A minibinder on the helical face and nearby loop of a TipAS domain

The surface covered by the binder has two parts. The first is a helical stretch of the target running from Tyr33 to Lys52. Tyr33, Phe44 and Tyr45 offer aromatic surface there, Asp34 and Asp38 form an acidic patch, and Lys40 and Lys52 carry positive charge. The second is a loop from Ser136 to Asn142, where Arg137 adds another positive charge, followed by Phe143. The target is the TipAS antibiotic-recognition domain-containing protein from the Pseudomonas syringae group, and the binder is a 78-residue minibinder. All structures here, and every gain, loss or tie, were computed; nothing was measured.

Target sequence: MLETMSEKEAKDIRGRYLENYIKDFDQTICRMYDNFHDFKQQLFYLNTELSKKHFGFTLGFNQDIQVTDPDEVLTPAEFTYLTEKLNERQQLKEDLRAHAKIVMTLLDHYTEKFGDQHTLNLENYSKVIDYGQIFSRNHIGNFMDTIIYQIERYAPKREEEPKPLVDVHV

Starting binder sequence: DFDFDFFEDFDFSDLASFVKEAYERNRDLFERLGISYEDFFDFMLHDFSDDDDFSDRSLFFFFHRLRRFFENLRRRLQ

Computed backbone of the complex, before any changes:
């Protein structure tokens, strides 16, 4: 890089931007963790058996909260109820939208950790990211690593361009 | 799991003991609300097993959840 700014200065600026996004990632997902567990505690009083079922949430294409049921344990009525009640939590919805934006930004710019092989956008977010799994006991404290795992496992790969004949000789 | 560190001597029985003590210290409140020890235990620990090692961050979140549970419970009774 032969700009007027030194390479050291450029790395320092990028490093500070990434640190800020990582900090925002952590602060936002921790608020979401609290809000979701407050919701489950409220559910515990009202329907103890439903509160014990594993379910989660993600960001739907319409930017509303979408319930996840990976173990297929929810009845249609339970699924509808949870969807309505989670979407009443405006702060959770706002934090989820903000967090999804942070995740997609980190995927684009923090290639040292996230790689560059996968795409994540509003159209596929709900098929890739499940906060119920992120907030499970096996993943508490490892939120970013769990999101990276979900991206690697479930996000579509970028299409490879056809290789030129020169690449065949390597 | 490579993220475990200096809390390697903390195990599931330690967490279960904290849940039990929390219930016992607040027994009158739980009984007034009709919440059994078994239901509270399951709610707090249903995702945990005695085969797991716990990181400092996972222990932080467990105690954070426990503290927040009682804050919310007391708020409900206002």
């Amino acid at each position: 890089m032969l700009e007027t700014m030194s390479e050291k200065e450029a790395k320092d600026i990028r490093g500070r931007y990434l640190e800020n996004y990582i900090k925002d990632f952590d602060q936002t997902i921790c608020r979401m963790y609290d809000n979701f567990h407050d919701f489950k505690q409220q559910l515990f009083y009202l329907n103890t058996e439903l509160s014990k079922k594993h379910f989660g949430f993600t960001l739907g294409f319409n930017q509303d909260i979408q319930v996840t049921d990976p173990d297929e344990v929810l009845t249609p009525a339970e699924f509808t109820y949870l969807t309505e009640k989670l979407n009443e939590r405006q702060q959770l919805k706002e934090d989820l939208r903000a967090h999804a934006k942070i995740v997609m930004t980190l995927l684009d710019h923090y290639t040292e950790k996230f790689g560059d092989q996968h795409t994540l956008n509003l159209e596929n977010y709900s098929k890739v990211i499940d906060y119920g799994q992120i907030f499970s006991r096996n993943h508490i404290g490892n939120f970013m690593d769990t999101i990276i795992y979900q991206i690697e496992r479930y996000a579509p790969k970028r299409e490879e361009e056809p290789k030129p004949l020169v690449d065949v000789h390597v | 799991d490579f993220d475990f560190d200096f809390f390697e001597d903390f195990d599931f029985s330690d967490l279960a003991s904290f849940v039990k003590e929390a219930y016992e210290r607040n027994r009158d409140l739980f009984e007034r609300l009709g919440i059994s020890y078994e239901d509270f235990f399951d709610f707090m620990l249903h995702d945990f097993s005695d085969d797991d090692d716990f990181s400092d961050r996972s222990l932080f979140f467990f105690f954070h959840r426990l503290r927040r549970f009682f804050e919310n419970l007391r708020r409900r009774l206002q």

In the starting model, helix 3 of the binder and the loop after it faced Phe44, Lys52 and Arg137, while helix 4 lay along Tyr33, Asp34, Asp38, Gln41 and Tyr45. Each mutant below was compared with the template, meaning the best-ranked design up to that point.

1. The first mutant carried the substitution leucine 73 to methionine, near the end of binder helix 4. It ranked worse than the template, which stayed as it was. Leu73 had packed against the target's Tyr45; Met73 kept only a hydrogen bond from its backbone to that residue. Contacts from binder Phe61, Arg65 and Arg68 to the target's Phe143, Tyr33 and Asp34 also dropped out. The lost side-chain packing on an aromatic ring probably contributed.

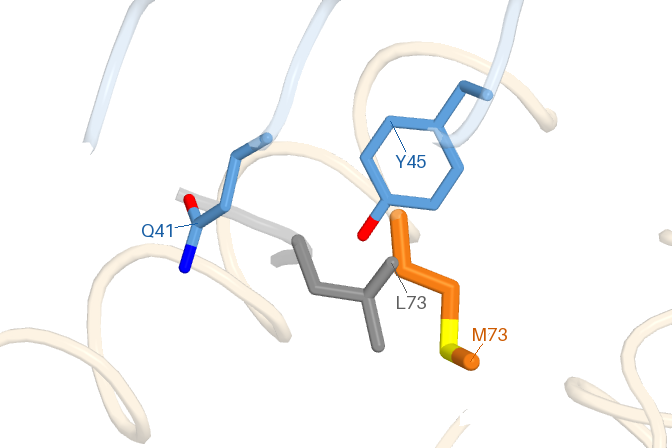
Close-up of leucine 73 to methionine in the binder (old side chain gray, new one orange), with target residues Gln41 and Tyr45 in blue. Only one of the repeated predictions is pictured each time, with dashes for its possible hydrogen bonds; the text goes by what most predictions agree on, which may be fewer bonds.

2. Next came phenylalanine 61 to methionine, in the middle of binder helix 4. The calculation put it level with the template, which was kept. Phe61 had packed on the target's Tyr33, Ile140 and Phe143; Met61 still reached Tyr33 and Ile140 but lost Phe143. Methionine is also large and nonpolar, which may be why so little changed.

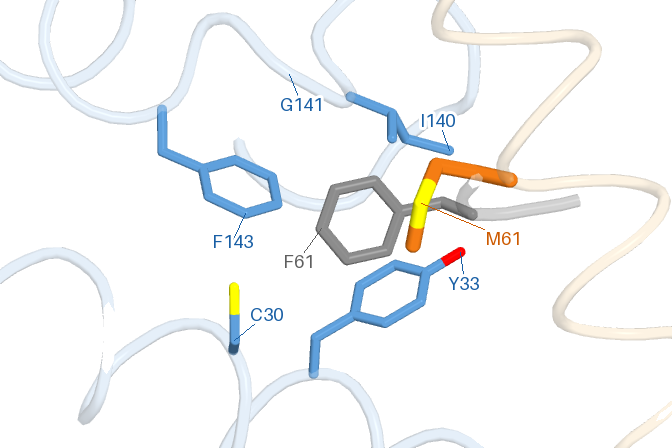
Close-up of phenylalanine 61 to methionine in the binder, with target residues Cys30, Tyr33, Ile140, Gly141 and Phe143.

3. Phenylalanine 40 to tyrosine was a substitution in binder helix 3, at the edge of the interface. The modelled interface improved, and this mutant became the template. The side chain made only slight contact with the target's Phe44 before and after. The one recorded gain was elsewhere, a hydrogen bond from the backbone of binder Phe61 to the target's Tyr33. These contacts do not show how the added hydroxyl helped.

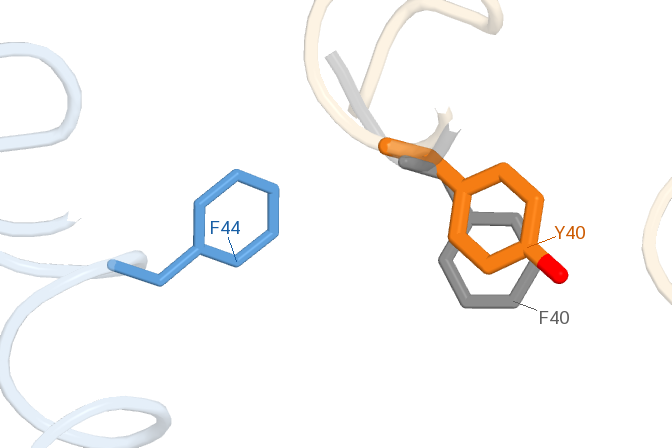
Close-up of phenylalanine 40 to tyrosine in the binder, with target residue Phe44.

4. Two substitutions were made together: aspartate 42 to glycine in binder helix 3, and arginine 68 to glutamine in helix 4. The pair ranked far worse, so the template was retained. Asp42 had formed a salt bridge with the target's Lys52, and Arg68 had bridged Asp34 and Asp38. Gly42 and Gln68 left only faint contacts with those residues. Losing charge pairs at both ends is a likely cause, but the test cannot say which loss mattered more.

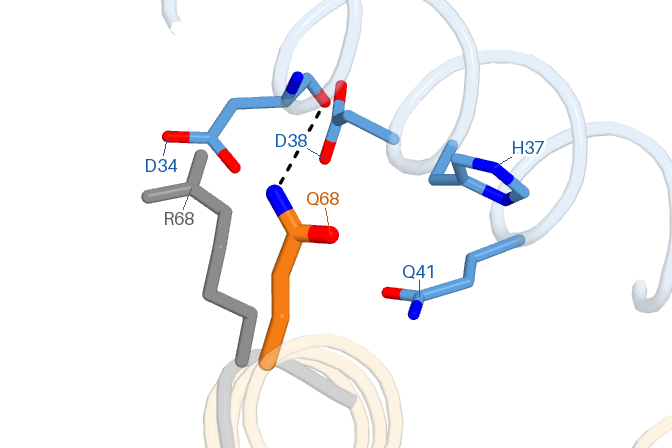
Close-up of arginine 68 to glutamine in the binder, with target residues Asp34, His37, Asp38 and Gln41.

5. Serine 58 to aspartate changed a residue near the start of binder helix 4, beside the target's 136–142 loop. It was strongly disfavored by the calculation, and the template stood. Ser58 had packed on the target's Ile140 and shared a backbone-to-backbone hydrogen bond with it; Asp58 made only marginal contact there. The salt bridge between binder Asp42 and the target's Lys52 also disappeared, while binder Arg65 and Phe69 gained hydrogen bonds. A charged side chain facing nonpolar Ile140, with no partner of its own, may have been a poor exchange.

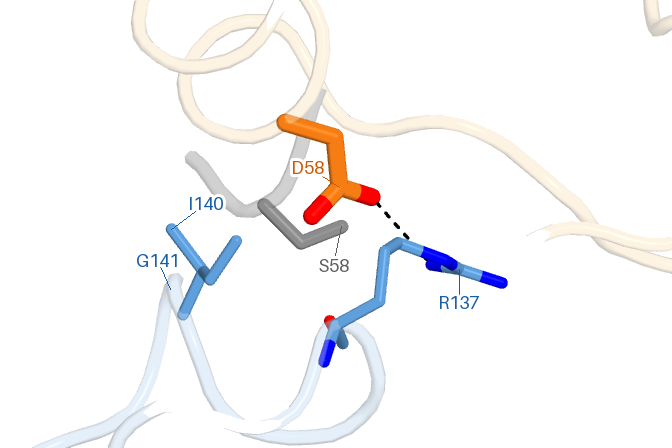
Close-up of serine 58 to aspartate in the binder, with target residues Arg137, Ile140 and Gly141.

6. Aspartate 47 to tyrosine fell in the loop between binder helices 3 and 4. The predicted interface deteriorated badly, and the template was not replaced. Asp47 had packed on the target's Arg137 and hydrogen-bonded to it through its backbone. Tyr47 turned instead to the target's His37 and Gln41, with hydrogen bonds and packing to both. Binder Asp39 meanwhile lost its salt bridge with Lys52. The new contacts evidently did not compensate in the model, perhaps because an acidic group near Arg137 had gone.

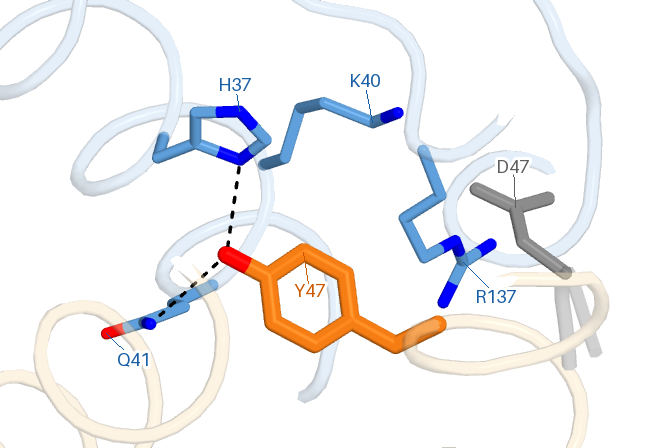
Close-up of aspartate 47 to tyrosine in the binder, with the old binder laid onto the new pose and target residues His37, Lys40, Gln41 and Arg137 shown.

7. The same loop position was then changed from aspartate 47 to leucine. This mutant, too, ranked far worse, leaving the template in place. The model did not settle on a reliable placement for it, so no new contacts can be described. Leucine, like tyrosine, removes the negative charge near the target's Arg137, which fits both results without proving the cause.

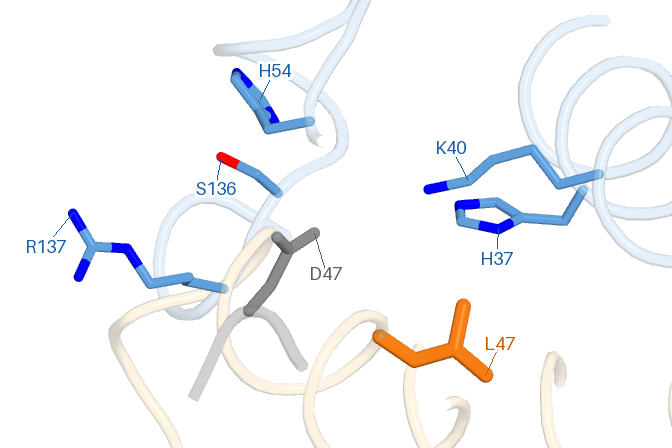
Close-up of aspartate 47 to leucine in the binder, with the mutant laid onto the earlier design's pose and target residues His37, Lys40, His54, Ser136 and Arg137 shown.

8. Another double mutant combined tyrosine 40 to valine with phenylalanine 43 to tryptophan, both in binder helix 3. The calculation disfavored it heavily, and the template was unchanged. Tyr40 had grazed the target's Phe44, whereas Phe43 had packed on Lys40, Gln41, Phe44 and Ser51. No dependable binding arrangement was predicted for the mutant. The larger tryptophan may not have fitted the space used by Phe43, but neither substitution was tested alone.

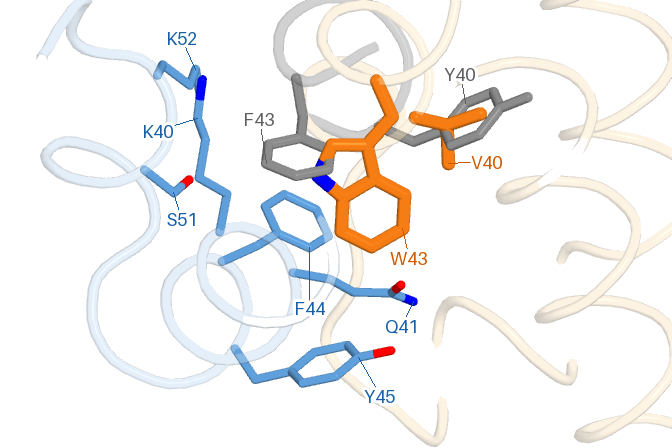
Close-up of tyrosine 40 to valine and phenylalanine 43 to tryptophan in the binder, with the mutant laid onto the earlier design's pose and target residues Lys40, Gln41, Phe44, Tyr45, Ser51 and Lys52 shown.

9. Phenylalanine 62 to valine altered a helix 4 residue at the margin of the interface. It ranked far worse, and the template carried on. Phe62 had made only slight contact with the target's Tyr33, and the mutant had no trustworthy predicted pose. Such a small contact does not account for so large a drop. Phe62 might instead support the binder's own fold, though the contacts cannot show this.

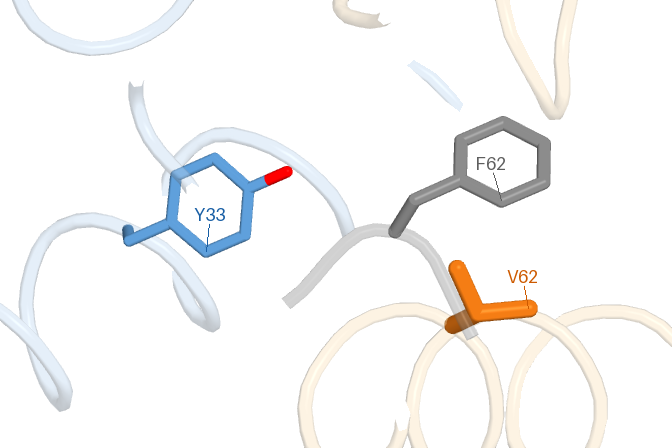
Close-up of phenylalanine 62 to valine in the binder, with target residue Tyr33.

10. Aspartate 52 to histidine was a substitution in the binder loop near the target's Arg137. The mutant ranked worse, and the template held. Asp52 had lain close to Arg137 and Asn138, touching both lightly; His52 touched only Asn138. Two hydrogen bonds were lost elsewhere, from binder Arg57 to the backbone of Gly141 and from the backbone of binder Phe61 to Tyr33. Giving up a negative charge beside an arginine probably did not help.

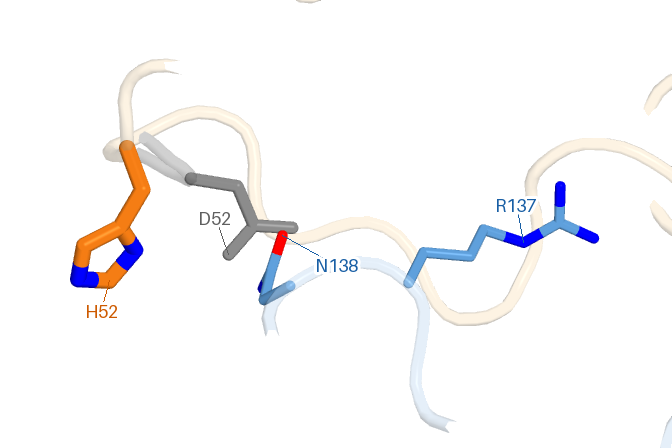
Close-up of aspartate 52 to histidine in the binder, with target residues Arg137 and Asn138.

11. Histidine 46 to leucine changed the loop just after binder helix 3. It was favored by the calculation and became the new template. His46 had hydrogen-bonded to the target's Lys40 and packed on Lys52. Leu46 gave up the first contact, kept the second, and added packing on His54 with a backbone hydrogen bond to that residue. A nonpolar side chain may suit the carbon-rich part of Lys52 better than histidine does.

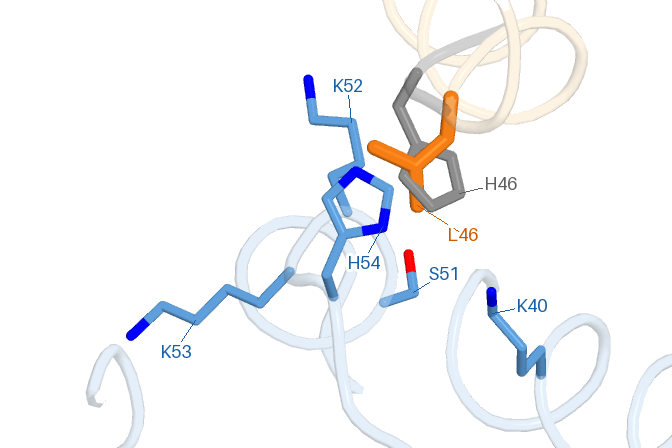
Close-up of histidine 46 to leucine in the binder, with target residues Lys40, Ser51, Lys52, Lys53 and His54.

12. Arginine 57 to tyrosine and serine 58 to aspartate were introduced together at the start of binder helix 4. The modelled interface improved, and the double mutant became the template. Arg57 had packed on the target's Gly141 and hydrogen-bonded to its backbone; Tyr57 packed on Gly141 and Asn142. Asp58 now formed a salt bridge with Arg137, which it had not done when tested earlier beside Arg57. Binder Phe48, Asp53 and Phe54 also gained contacts with Arg137. The new charge pair is a plausible reason for the gain, but the substitutions' shares cannot be separated.

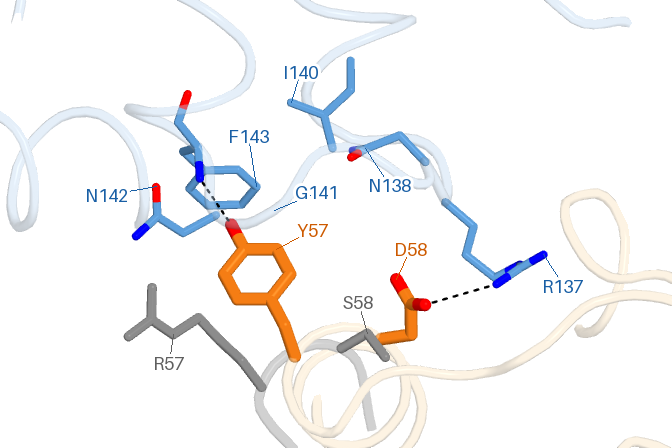
Close-up of arginine 57 to tyrosine and serine 58 to aspartate in the binder, with target residues Arg137, Asn138, Ile140, Gly141, Asn142 and Phe143.

13. Aspartate 42 to glutamate returned to the helix 3 residue facing the target's Lys52. The mutant ranked about even with the template, which was kept. Asp42 had packed on Lys52 and formed a salt bridge with it; Glu42 preserved the salt bridge but not the packing. Both side chains carry the same charge, which probably explains the tie.

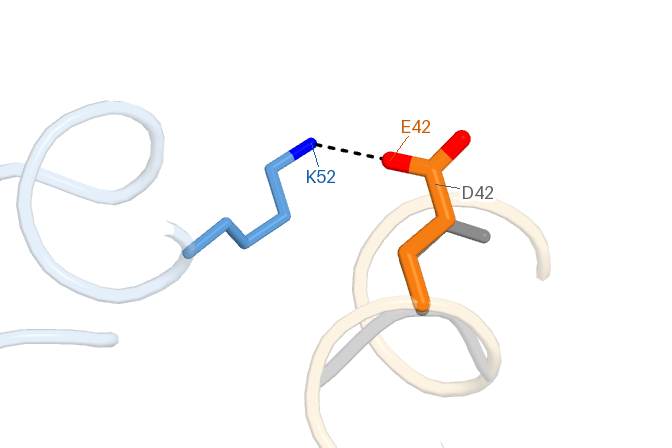
Close-up of aspartate 42 to glutamate in the binder, with target residue Lys52.

14. Aspartate 42 to glutamate was then combined with aspartate 53 to glutamate, in the loop before helix 4. Again the prediction showed no real difference, and the template remained. Glu42 kept both the packing and the salt bridge with Lys52. Residue 53 met the target's Arg137 through its backbone in either form, so a longer side chain of the same charge plausibly mattered little.

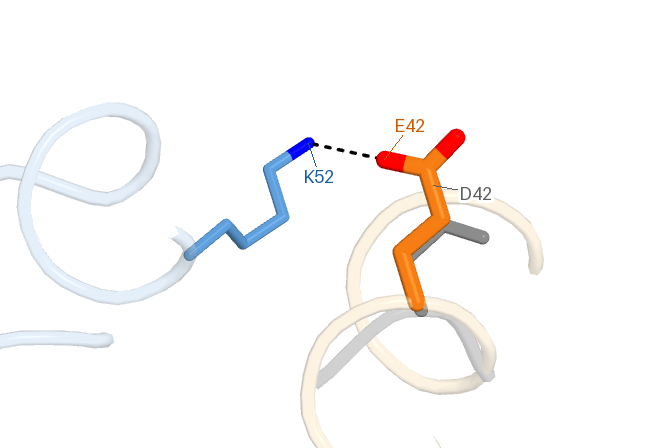
Close-up of aspartate 42 to glutamate in the double mutant, with target residue Lys52.

15. Tyrosine 57 to asparagine revisited the first turn of binder helix 4. It ranked on a par with the template, which was not replaced. Tyr57 had packed on the target's Gly141 and Asn142; Asn57 instead hydrogen-bonded to the backbone of Gly141. One kind of contact seems to have stood in for the other.

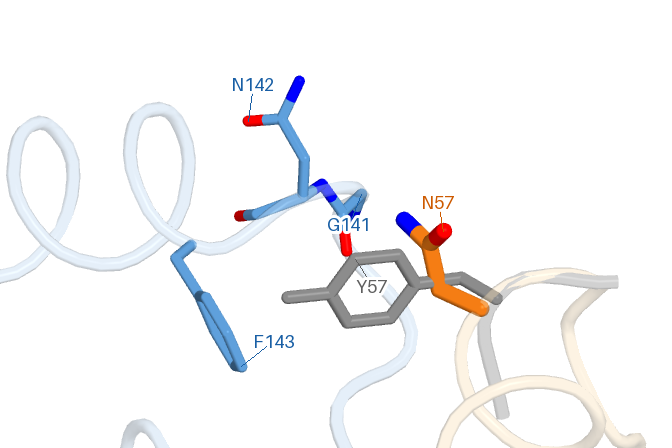
Close-up of tyrosine 57 to asparagine in the binder, with target residues Gly141, Asn142 and Phe143.

The best design overall was therefore the double mutant from paragraph 12. It carried tyrosine 40, leucine 46, tyrosine 57 and aspartate 58, and was predicted to be far better than the starting binder.

Final binder sequence: DFDFDFFEDFDFSDLASFVKEAYERNRDLFERLGISYEDYFDFMLLDFSDDDDFSDYDLFFFFHRLRRFFENLRRRLQ

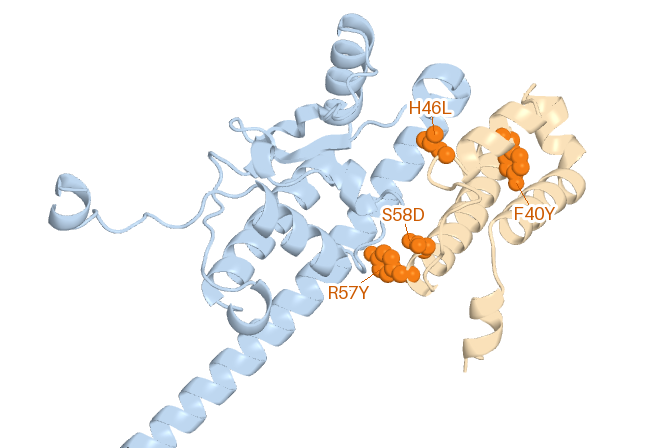
The whole final complex, with the target in pale blue, the binder in pale orange, and side chains that differ from the start as orange spheres.

What this target wants from a binder, as far as the predictions go, is charge matched to each patch and nonpolar surface between. Near Lys52 they favored an acid at binder position 42, where aspartate and glutamate served equally well. Around Arg137 they favored keeping aspartates at 47 and 52. Aspartate 58 was favored only alongside tyrosine 57 and in a later template, so it should not be treated as a safe change by itself. On the acidic patch, Arg68 paired with Asp34 and Asp38; losing it along with Asp42 was costly, though their shares are unknown.

Between the charges, Phe43 packed beside Phe44, and its replacement by tryptophan failed only in company with a change at 40. Leucine suited position 73 against Tyr45 better than methionine did, while position 61 tolerated either phenylalanine or methionine. Leucine was preferred to histidine at 46, and tyrosine to phenylalanine at 40. Position 57 accepted tyrosine or asparagine. The predictions advise against removing acids that face Lys52 or Arg137, and against trimming Phe62, even though it hardly meets the target.